Antibody Fv variants against a CinA C-terminal domain

The starting design is an antibody Fv that sits across a helix, a loop and a strand of a CinA C-terminal domain-containing protein from unclassified Chloroflexota. Every structure and change in binding here is computed, not measured.

Target: MKPLQTRLRRRKLTVAAAESCTGGLLASVLTAHSGSSEDFKGGAVVYSNEAKTIYADVAPDLIHGHGAVSSVVAGALARGARSRLNATIGLGVTGIAGPGGATPGKPVGLTYVAVDSDAYSAVKKHEWPYDREGNRLASVGAALDLLEKAME

Starting design: VH: QVQLVQSGAEVKKPGSSVKVSCKASGGTFERYTYSWVRQAPGQGLEYLGEVDVYIDLVNYNKKFKGRVTITADKSTSTAYMELSSLRSEDTAVYYCARFLSRAAGDPDPDFYWGQGTMVTVSS VL: DVVMTQSPLSLPVTLGQPASISCRSSQSLVDKDGDIYLNWFQQRPGQSPRRLIYKLSNRDSGVPDRFSGSGSGTDFTLKISRVEAEDVGVYYCMQDRKYPFTFGQGTKLEIK

Co-folded model of the target and the binder:
């Protein structure tokens, strides 16, 4: 955490996030140390489909066509957060932390994390084996791993 | 090269606690999960729990509910497992093992075990 | 918890002959992408365990190609095409699909 924020400041990079299943934990980690306002522009907890559209510009037809827990929506969350806050890097997280919320073909633990920047953009799929808290924390860690890759 | 070196054998009385250390060397401590597995004499392997150092997440096997505490100290690159309220059936070799955090990437071939720590519980 | 059941529990084999160990899980270990979360470990006498196979059929680094894993959903097999003296030990299957991760009871491989 701390070395990552130090690197962001040295590179003059800024981060914005839109997160669903992590419920604010990603933003909490990104703001854990003093001076975070220099690198973290802000974020949104987009727990409902409507919030994804309002706060992260996710087109409703993407959610309808692919579901909220999808590669396409995770990418759109990252791009939307980045664009709205004029950040250099955007992060998006959507998934099913459990214990409920599974649908056909989308089990508990399924999560998509995304990063968007000029240098690097990616979406990664995970199926976490943990309980709700474990799945949420694992998703934060995976999002931070993508942020680290975007800084290389 | 990666090594996991565990603390030495212990003889304990019923009702006491034991804390086993697992010092990692030869790699980045913070991207890994450190698991604890035990093996009673002549028996199979049993998963106790783990600490994912990358995301600061501890998971326990519910069988050991309330008796196991797993921690990590980043400054010394050391993972710990403490088992309390010891019983004779807790006599076993306790292993630590290391693998890449599932949050850091693919959980992949870097799977290393410590040498094991014999814990004997007798009155 | 996912229950892992191995058979046989004891397996005497003549040197140079094949060996086969079965493992069954109480739940499917397959994810939506078709990956199968079944691992095989070897524990030689007096040693720590060593992973041989991960995700059903992938050999770990340094594991001889005489070891192979196969199976489907809930039924899995570890095969040793030609048993060597160094293969003596106990073999465990393990699932890492659902927490807590669980092991089979072990199969003790011995040379006749």
């Amino acid at each position: 955490m701390k070395p990552l924020q130090t690197r962001l400041r040295r590179r003059k990079l800024t981060v914005a996030a839109a997160e669903s299943c992590t419920g604010g934990l990603l933003a909490s980690v990104l703001t854990a140390h003093s001076g975070s306002s220099e690198d973290f522009k802000g974020g949104a907890v987009v727990y409902s489909n409507e919030a994804k559209t309002i706060y992260a510009d996710v087109a409703p037809d993407l959610i309808h066509g692919h579901g909220a827990v999808s590669s396409v929506v995770a990418g759109a969350l990252a791009r939307g957060a980045r664009s709205r806050l004029n950040a250099t890097i955007g992060l998006g997280v959507t998934g099913i932390a459990g214990p409920g919320g599974a649908t056909p073909g989308k089990p508990v633990g399924l999560t998509y994390v995304a990063v968007d920047s000029d240098a690097y953009s990616a979406v990664k799929k995970h199926e976490w084996p943990y309980d709700r808290e474990g799945n949420r924390l694992a998703s934060v860690g995976a999002a931070l791993d993508l942020l680290e890759k975007a800084m290389e | 090269q990666v090594q996991l070196v565990q603390s030495g054998a212990e003889v304990k009385k019923p009702g006491s606690s034991v804390k086993v250390s697992c010092k990692a060397s030869g790699g980045t401590f913070e991207r890994y999960t450190y698991s604890w597995v035990r093996q009673a004499p002549g028996q199979g392997l049993e998963y106790l729990g783990e600490v994912d150092v990358y995301i600061d997440l501890v998971n326990y096997n519910k069988k050991f509910k309330g008796r196991v505490t797993i921690t990590a100290d980043k400054s010394t690159s050391t993972a710990y497992m403490e088992l309390s309220s010891l019983r004779s059936e807790d006599t076993a070799v306790y292993y630590c093992a290391r693998f890449l955090s599932r949050a850091a990437g693919d959980p992949d071939p870097d799977f290393y075990w410590g040498q094991g720590t014999m814990v004997t519980v007798s009155s | 918890d996912v229950v892992m059941t191995q058979s046989p529990l004891s397996l005497p084999v003549t040197l140079g002959q094949p060996a086969s160990i079965s493992c069954r899980s109480s739940q499917s270990l397959v994810d939506k992408d078709g990956d199968i979360y079944l691992n095989w470990f070897q524990q030689r006498p007096g040693q720590s365990p060593r992973r041989l196979i991960y995700k059903l059929s992938n050999r770990d680094s340094g594991v001889p190609d005489r070891f192979s894993g196969s199976g489907s959903g809930t039924d899995f097999t570890l095969k040793i095409s030609r048993v060597e003296a160094e293969d003596v030990g106990v073999y465990y299957c393990m699932q890492d699909r659902k927490y807590p991760f669980t092991f089979g009871q072990g199969t003790k491989l011995e040379i006749k």

Numbering is sequential along each chain. H: and L: mark the binder's heavy and light chains, and target residues have no prefix. H:Y54, H:I55, H:L57 and H:A103 lie along the helix, where H:R31 pairs with D145 and E148. Both chains meet the loop from W128 to Y130, and the light chain covers strand residues K125 and E127. Each mutant is made from, and compared with, the baseline: the best design so far.

1. Problem: Would L:K32T with L:K98R be expected to lose grip on the target? Solution: No, its predicted grip tightens greatly, and it becomes the baseline. L:K32 rests against L110, whereas threonine meets P107 and hydrogen-bonds to K125 and E127. Position L:98 only grazes the target with either side chain. A short polar residue probably suits the strand, though the two mutations share the credit.

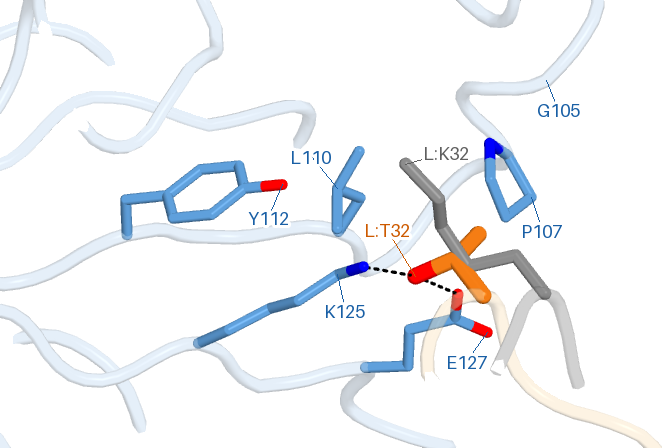
L:K32T near P107, L110, K125 and E127, with the old side chain gray, the new one orange and target residues blue. In every panel, a dashed line is a polar contact in that particular model; the description keeps to bonds found in a majority of the models.

2. Problem: Is L:D31N with L:Y99M predicted to be the better binder? Solution: Yes, predicted better, and both mutations carry forward. Asparagine stays against E127, plausibly easing repulsion between two acids. Methionine keeps the backbone hydrogen bond to P129 and lies against Y130, while L:T32 loses some packing on E127. Neither mutation is tested alone.

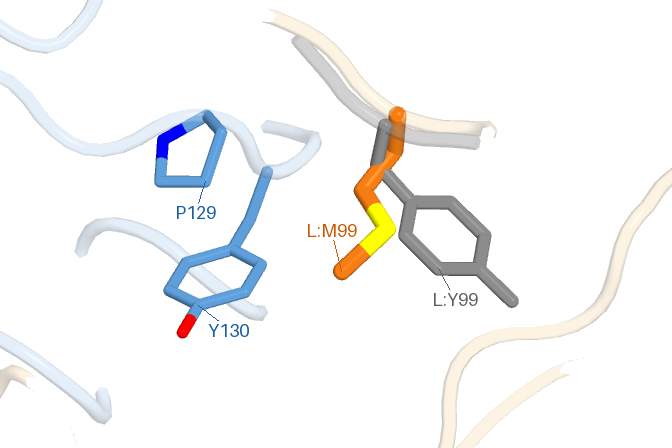
L:Y99M beside P129 and Y130.

3. Problem: Does L:R97I push predicted affinity up or down? Solution: Far down, so the baseline stays. Arginine forms a salt bridge with E127, and the mutant cannot be placed reliably. The cause could be the lost charge, a poor fit for branched isoleucine, or both.

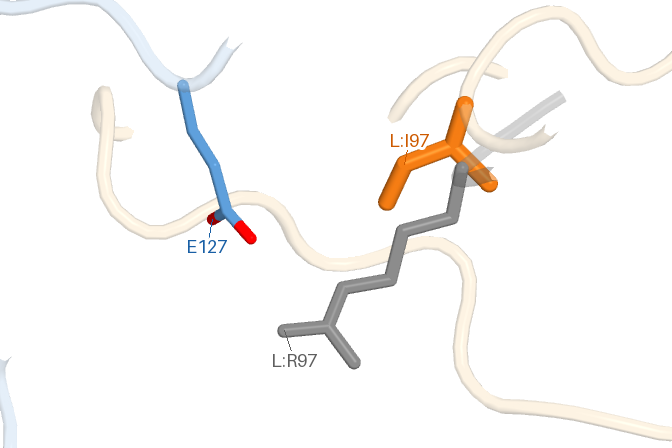
L:R97I beside E127.

4. Problem: Would L:T32N with L:M99Y loosen the modelled grip? Solution: Yes, greatly, and both are dropped. The baseline's threonine bonds to K125 and E127 and its methionine touches Y130, but the mutant has no dependable pose. Because tyrosine occupies L:99 in mutant 1, suspicion leans toward L:T32N, without proof.

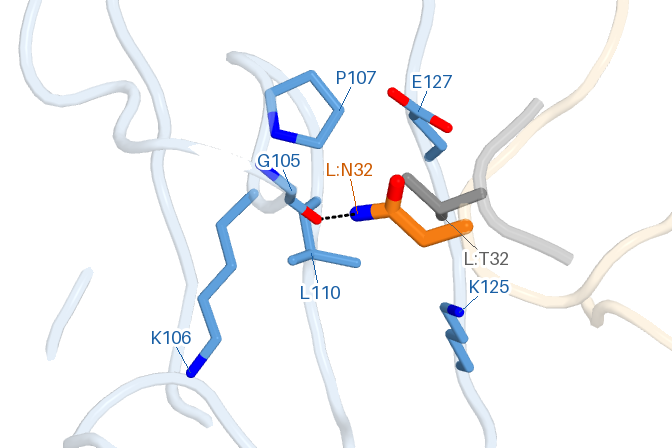
L:T32N near P107, K125 and E127.

5. Problem: Is H:R102V predicted to bind better? Solution: No, predicted far worse, and arginine stays. It lies against W128 and P129, whereas the valine mutant finds no convincing placement. Valine may be too short to cover these rings.

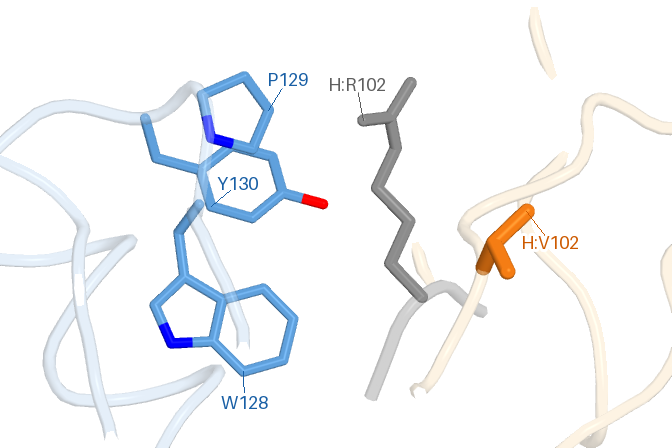
H:R102V laid onto the baseline's pose, near W128, P129 and Y130.

6. Problem: Which way does H:A103T move computed affinity? Solution: Sharply down, so alanine remains. It nestles against W128, A138 and G141, while threonine holds no lasting contact. The pose shifts, parting H:Y54 from G141 and breaking the salt bridge from H:R31 to D145. The space seems too tight for a branched side chain.

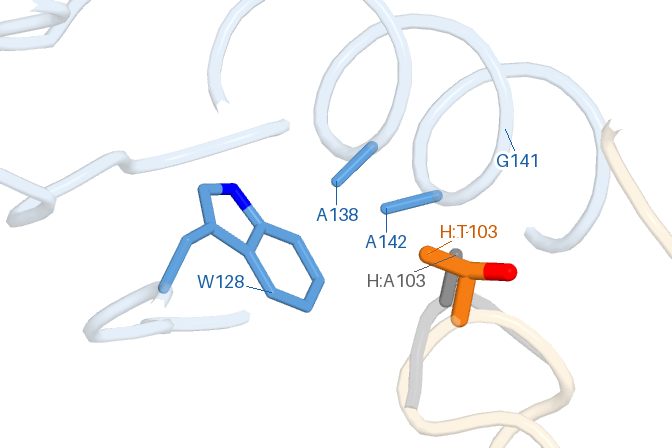
H:A103T among W128, A138, G141 and A142.

7. Problem: Would H:A103Q with L:T32H be expected to lose grip? Solution: Yes, its predicted grip loosens greatly, and neither is kept. Larger residues replace the alanine against the helix and the threonine bonded to the strand, and no trustworthy pose emerges. Crowding at either site is plausible.

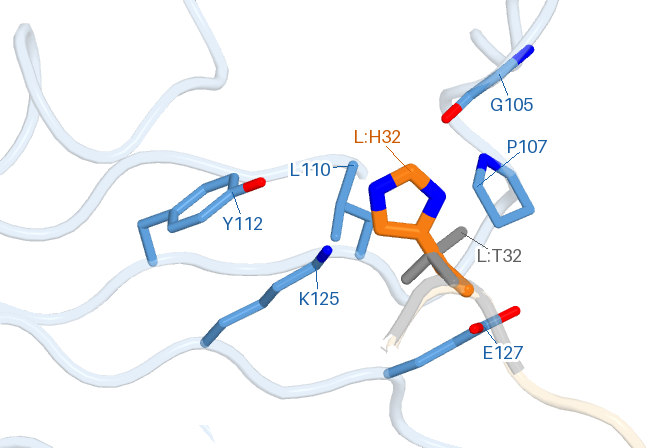
L:T32H near P107, K125 and E127.

8. Problem: Is H:L57I with L:D33L predicted to be the better binder? Solution: No, predicted far worse, and the baseline stands. Isoleucine keeps leucine's contacts with Y130 and L137 but misses G134. At L:33, an aspartate that brushes K125 becomes a leucine pressed against it. Altered shape or lost negative charge may matter, but these modest changes hardly explain so large a drop.

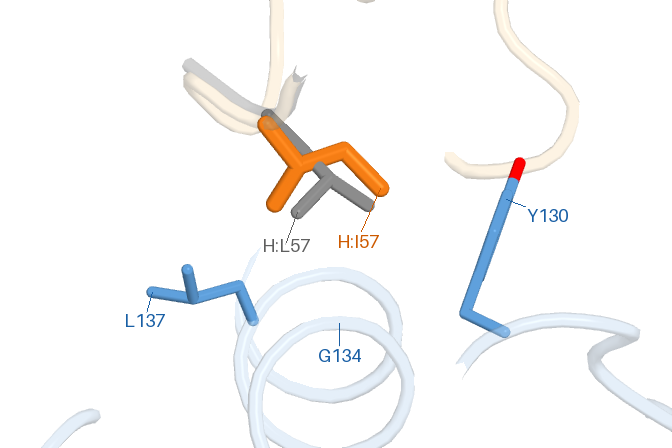
H:L57I beside Y130, G134 and L137.

9. Problem: Do H:R31K and H:R102W push predicted affinity up or down? Solution: Far down, and both are discarded. Lysine fails to maintain arginine's salt bridges with D145 and E148. Tryptophan still covers W128 and P129, but H:A103 loses touch with W128. Either mutation could be responsible.

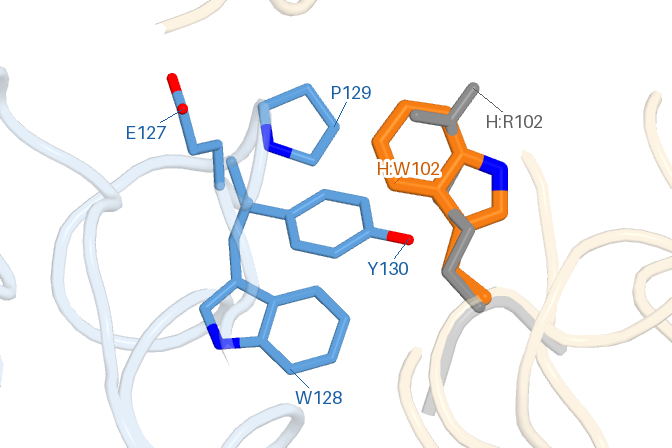
H:R102W near E127, W128, P129 and Y130.

10. Problem: Would H:L57F with H:R102G weaken the modelled grip? Solution: Yes, severely, so neither carries forward. The mutant's pose is uncertain. Glycine removes the side chain covering W128 and P129, and phenylalanine may be too bulky for leucine's place among Y130, G134 and L137.

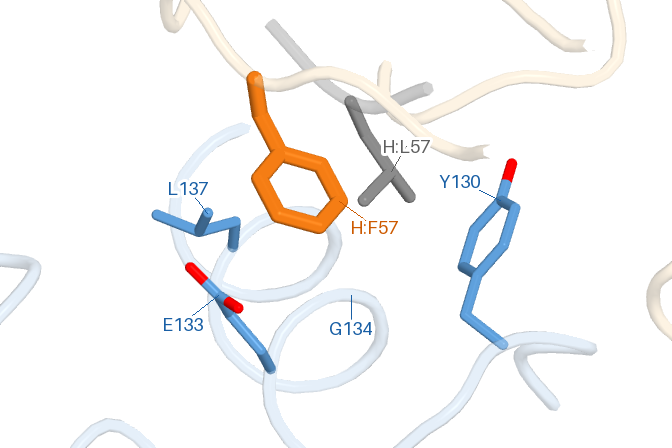
H:L57F near Y130, E133, G134 and L137.

11. Problem: Is H:L57D with L:N31D predicted to bind better? Solution: No, predicted far worse, and the baseline holds. There is no reliable pose to inspect, but both acids look poorly matched: one replaces leucine on the largely nonpolar patch around L137, and the other restores negative charge beside E127.

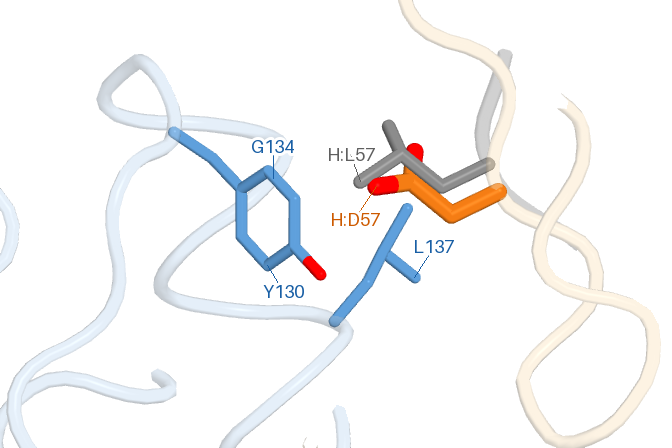
H:L57D laid onto the baseline's pose, near Y130, G134 and L137.

12. Problem: Which way does H:R31K alone move computed affinity? Solution: Steeply down, so arginine stays. The baseline bridges to D145 and E148, while the lysine mutant has no well-defined placement. Positive charge alone is apparently insufficient. This mutation could account for the result in mutant 9, leaving the effect of H:R102W unresolved.

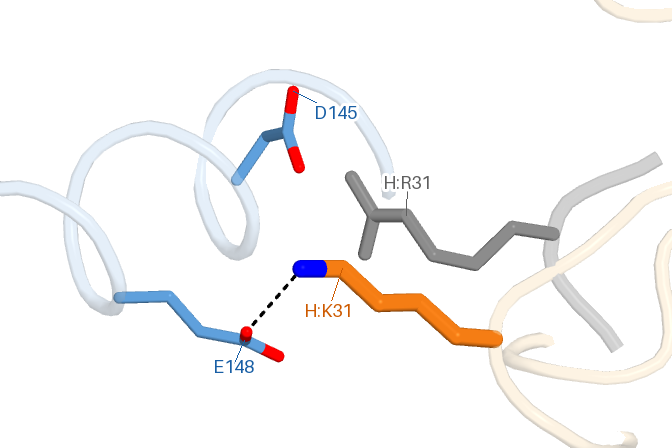
H:R31K beside D145 and E148.

13. Problem: Would H:A104L be expected to lose grip? Solution: No, its predicted grip tightens, making it the baseline. Alanine scarcely reaches D145, whereas leucine rests against it. H:R31 gives up its salt bridge to D145, so the added packing seems to outweigh that loss.

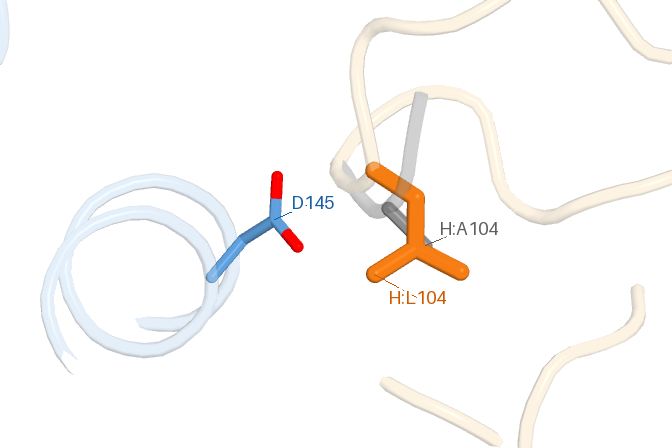
H:A104L beside D145.

14. Problem: Is L:R97Y with L:R98S predicted to be the better binder? Solution: No, predicted comparable, and the baseline is retained. Both arginines pair with E127 in this baseline; tyrosine only skims P129, and serine makes no stable contact. Several other contacts lapse, but K125 gains a salt bridge from L:D33 and a hydrogen bond from L:T32. These may compensate, suggesting that the E127 salt bridges are replaceable in this setting.

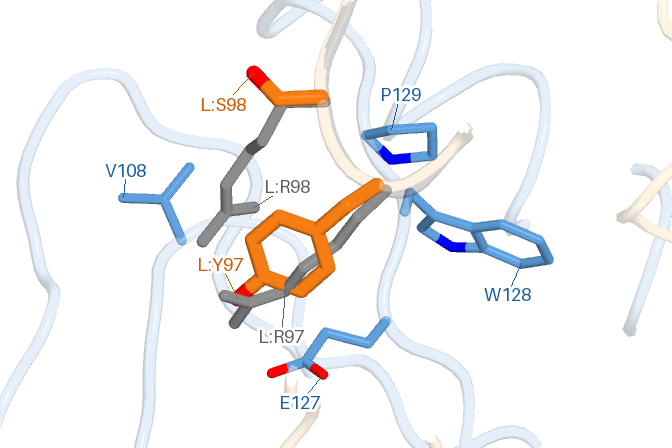
L:R97Y and L:R98S near V108, E127, W128 and P129.

15. Problem: Do H:I55Y and H:L104N push predicted affinity up or down? Solution: Far down, and neither is kept. Tyrosine leaves isoleucine's site on L137 and A138 for G141 and L144, while H:Y54 loses G141 and H:L57 loses Y130. Asparagine trades leucine's packing on D145 for glancing contact with D145 and K149. Disrupted heavy-chain packing probably outweighs new light-chain contacts with K125 and E127.

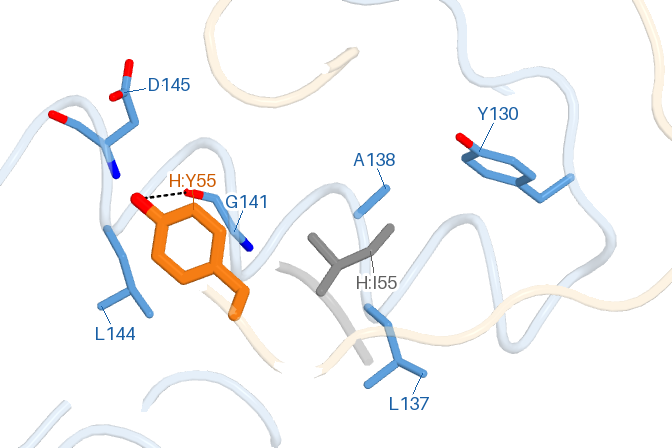
H:I55Y near L137, A138, G141 and L144.

16. Problem: Would H:Y54N with H:G105D loosen the modelled grip? Solution: Yes, it loosens, and the baseline stays. Tyrosine's packing and hydrogen bond at the G141 backbone give way to an asparagine hydrogen bond with D145, and H:I55 exchanges L137 for G141. Where glycine only grazes H126, aspartate forms a salt bridge with K124. The new polar contacts apparently do not repay the lost packing.

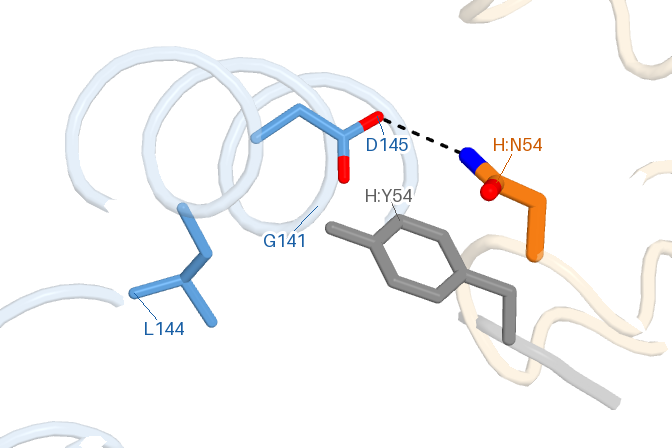
H:Y54N near G141, L144 and D145.

The best design overall is mutant 13, which carries L:D31N, L:K32T, L:K98R, L:Y99M and H:A104L. It is predicted to bind far better than the start, and its interface is modelled with confidence.

Final design: VH: QVQLVQSGAEVKKPGSSVKVSCKASGGTFERYTYSWVRQAPGQGLEYLGEVDVYIDLVNYNKKFKGRVTITADKSTSTAYMELSSLRSEDTAVYYCARFLSRALGDPDPDFYWGQGTMVTVSS VL: DVVMTQSPLSLPVTLGQPASISCRSSQSLVNTDGDIYLNWFQQRPGQSPRRLIYKLSNRDSGVPDRFSGSGSGTDFTLKISRVEAEDVGVYYCMQDRRMPFTFGQGTKLEIK

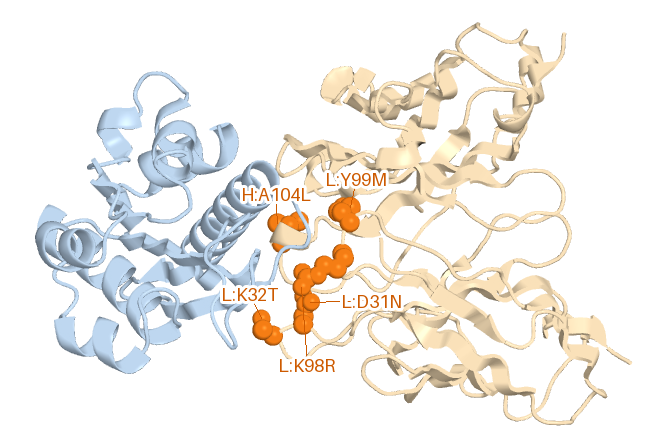
The final complex, with the target pale blue, the binder pale orange and side chains that differ from the start as orange spheres.

Along the target's helix, the predictions favor closely fitted packing: aromatic H:Y54 on G141, aliphatic H:I55 and H:L57 around L137, small H:A103 against A138 and G141, and the longer H:L104 on D145. Over the W128 to Y130 loop, they favor a long side chain at H:102, accompanied by H:N59, L:M99 and L:F101. At the strand, they favor compact, neutral hydrogen-bonding residues, L:N31 and L:T32, although that evidence comes from paired mutations. L:R97 and L:R98 complement E127, but a tyrosine and serine pair does about as well.

The predictions disfavor threonine at H:103, valine at H:102 and isoleucine at L:97. They also prefer arginine to lysine at H:31, even though it is not among the final design's main contacts. Paired mutations argue more tentatively against enlarging L:32 or H:55, shrinking H:54, and placing acids at H:57 or L:31.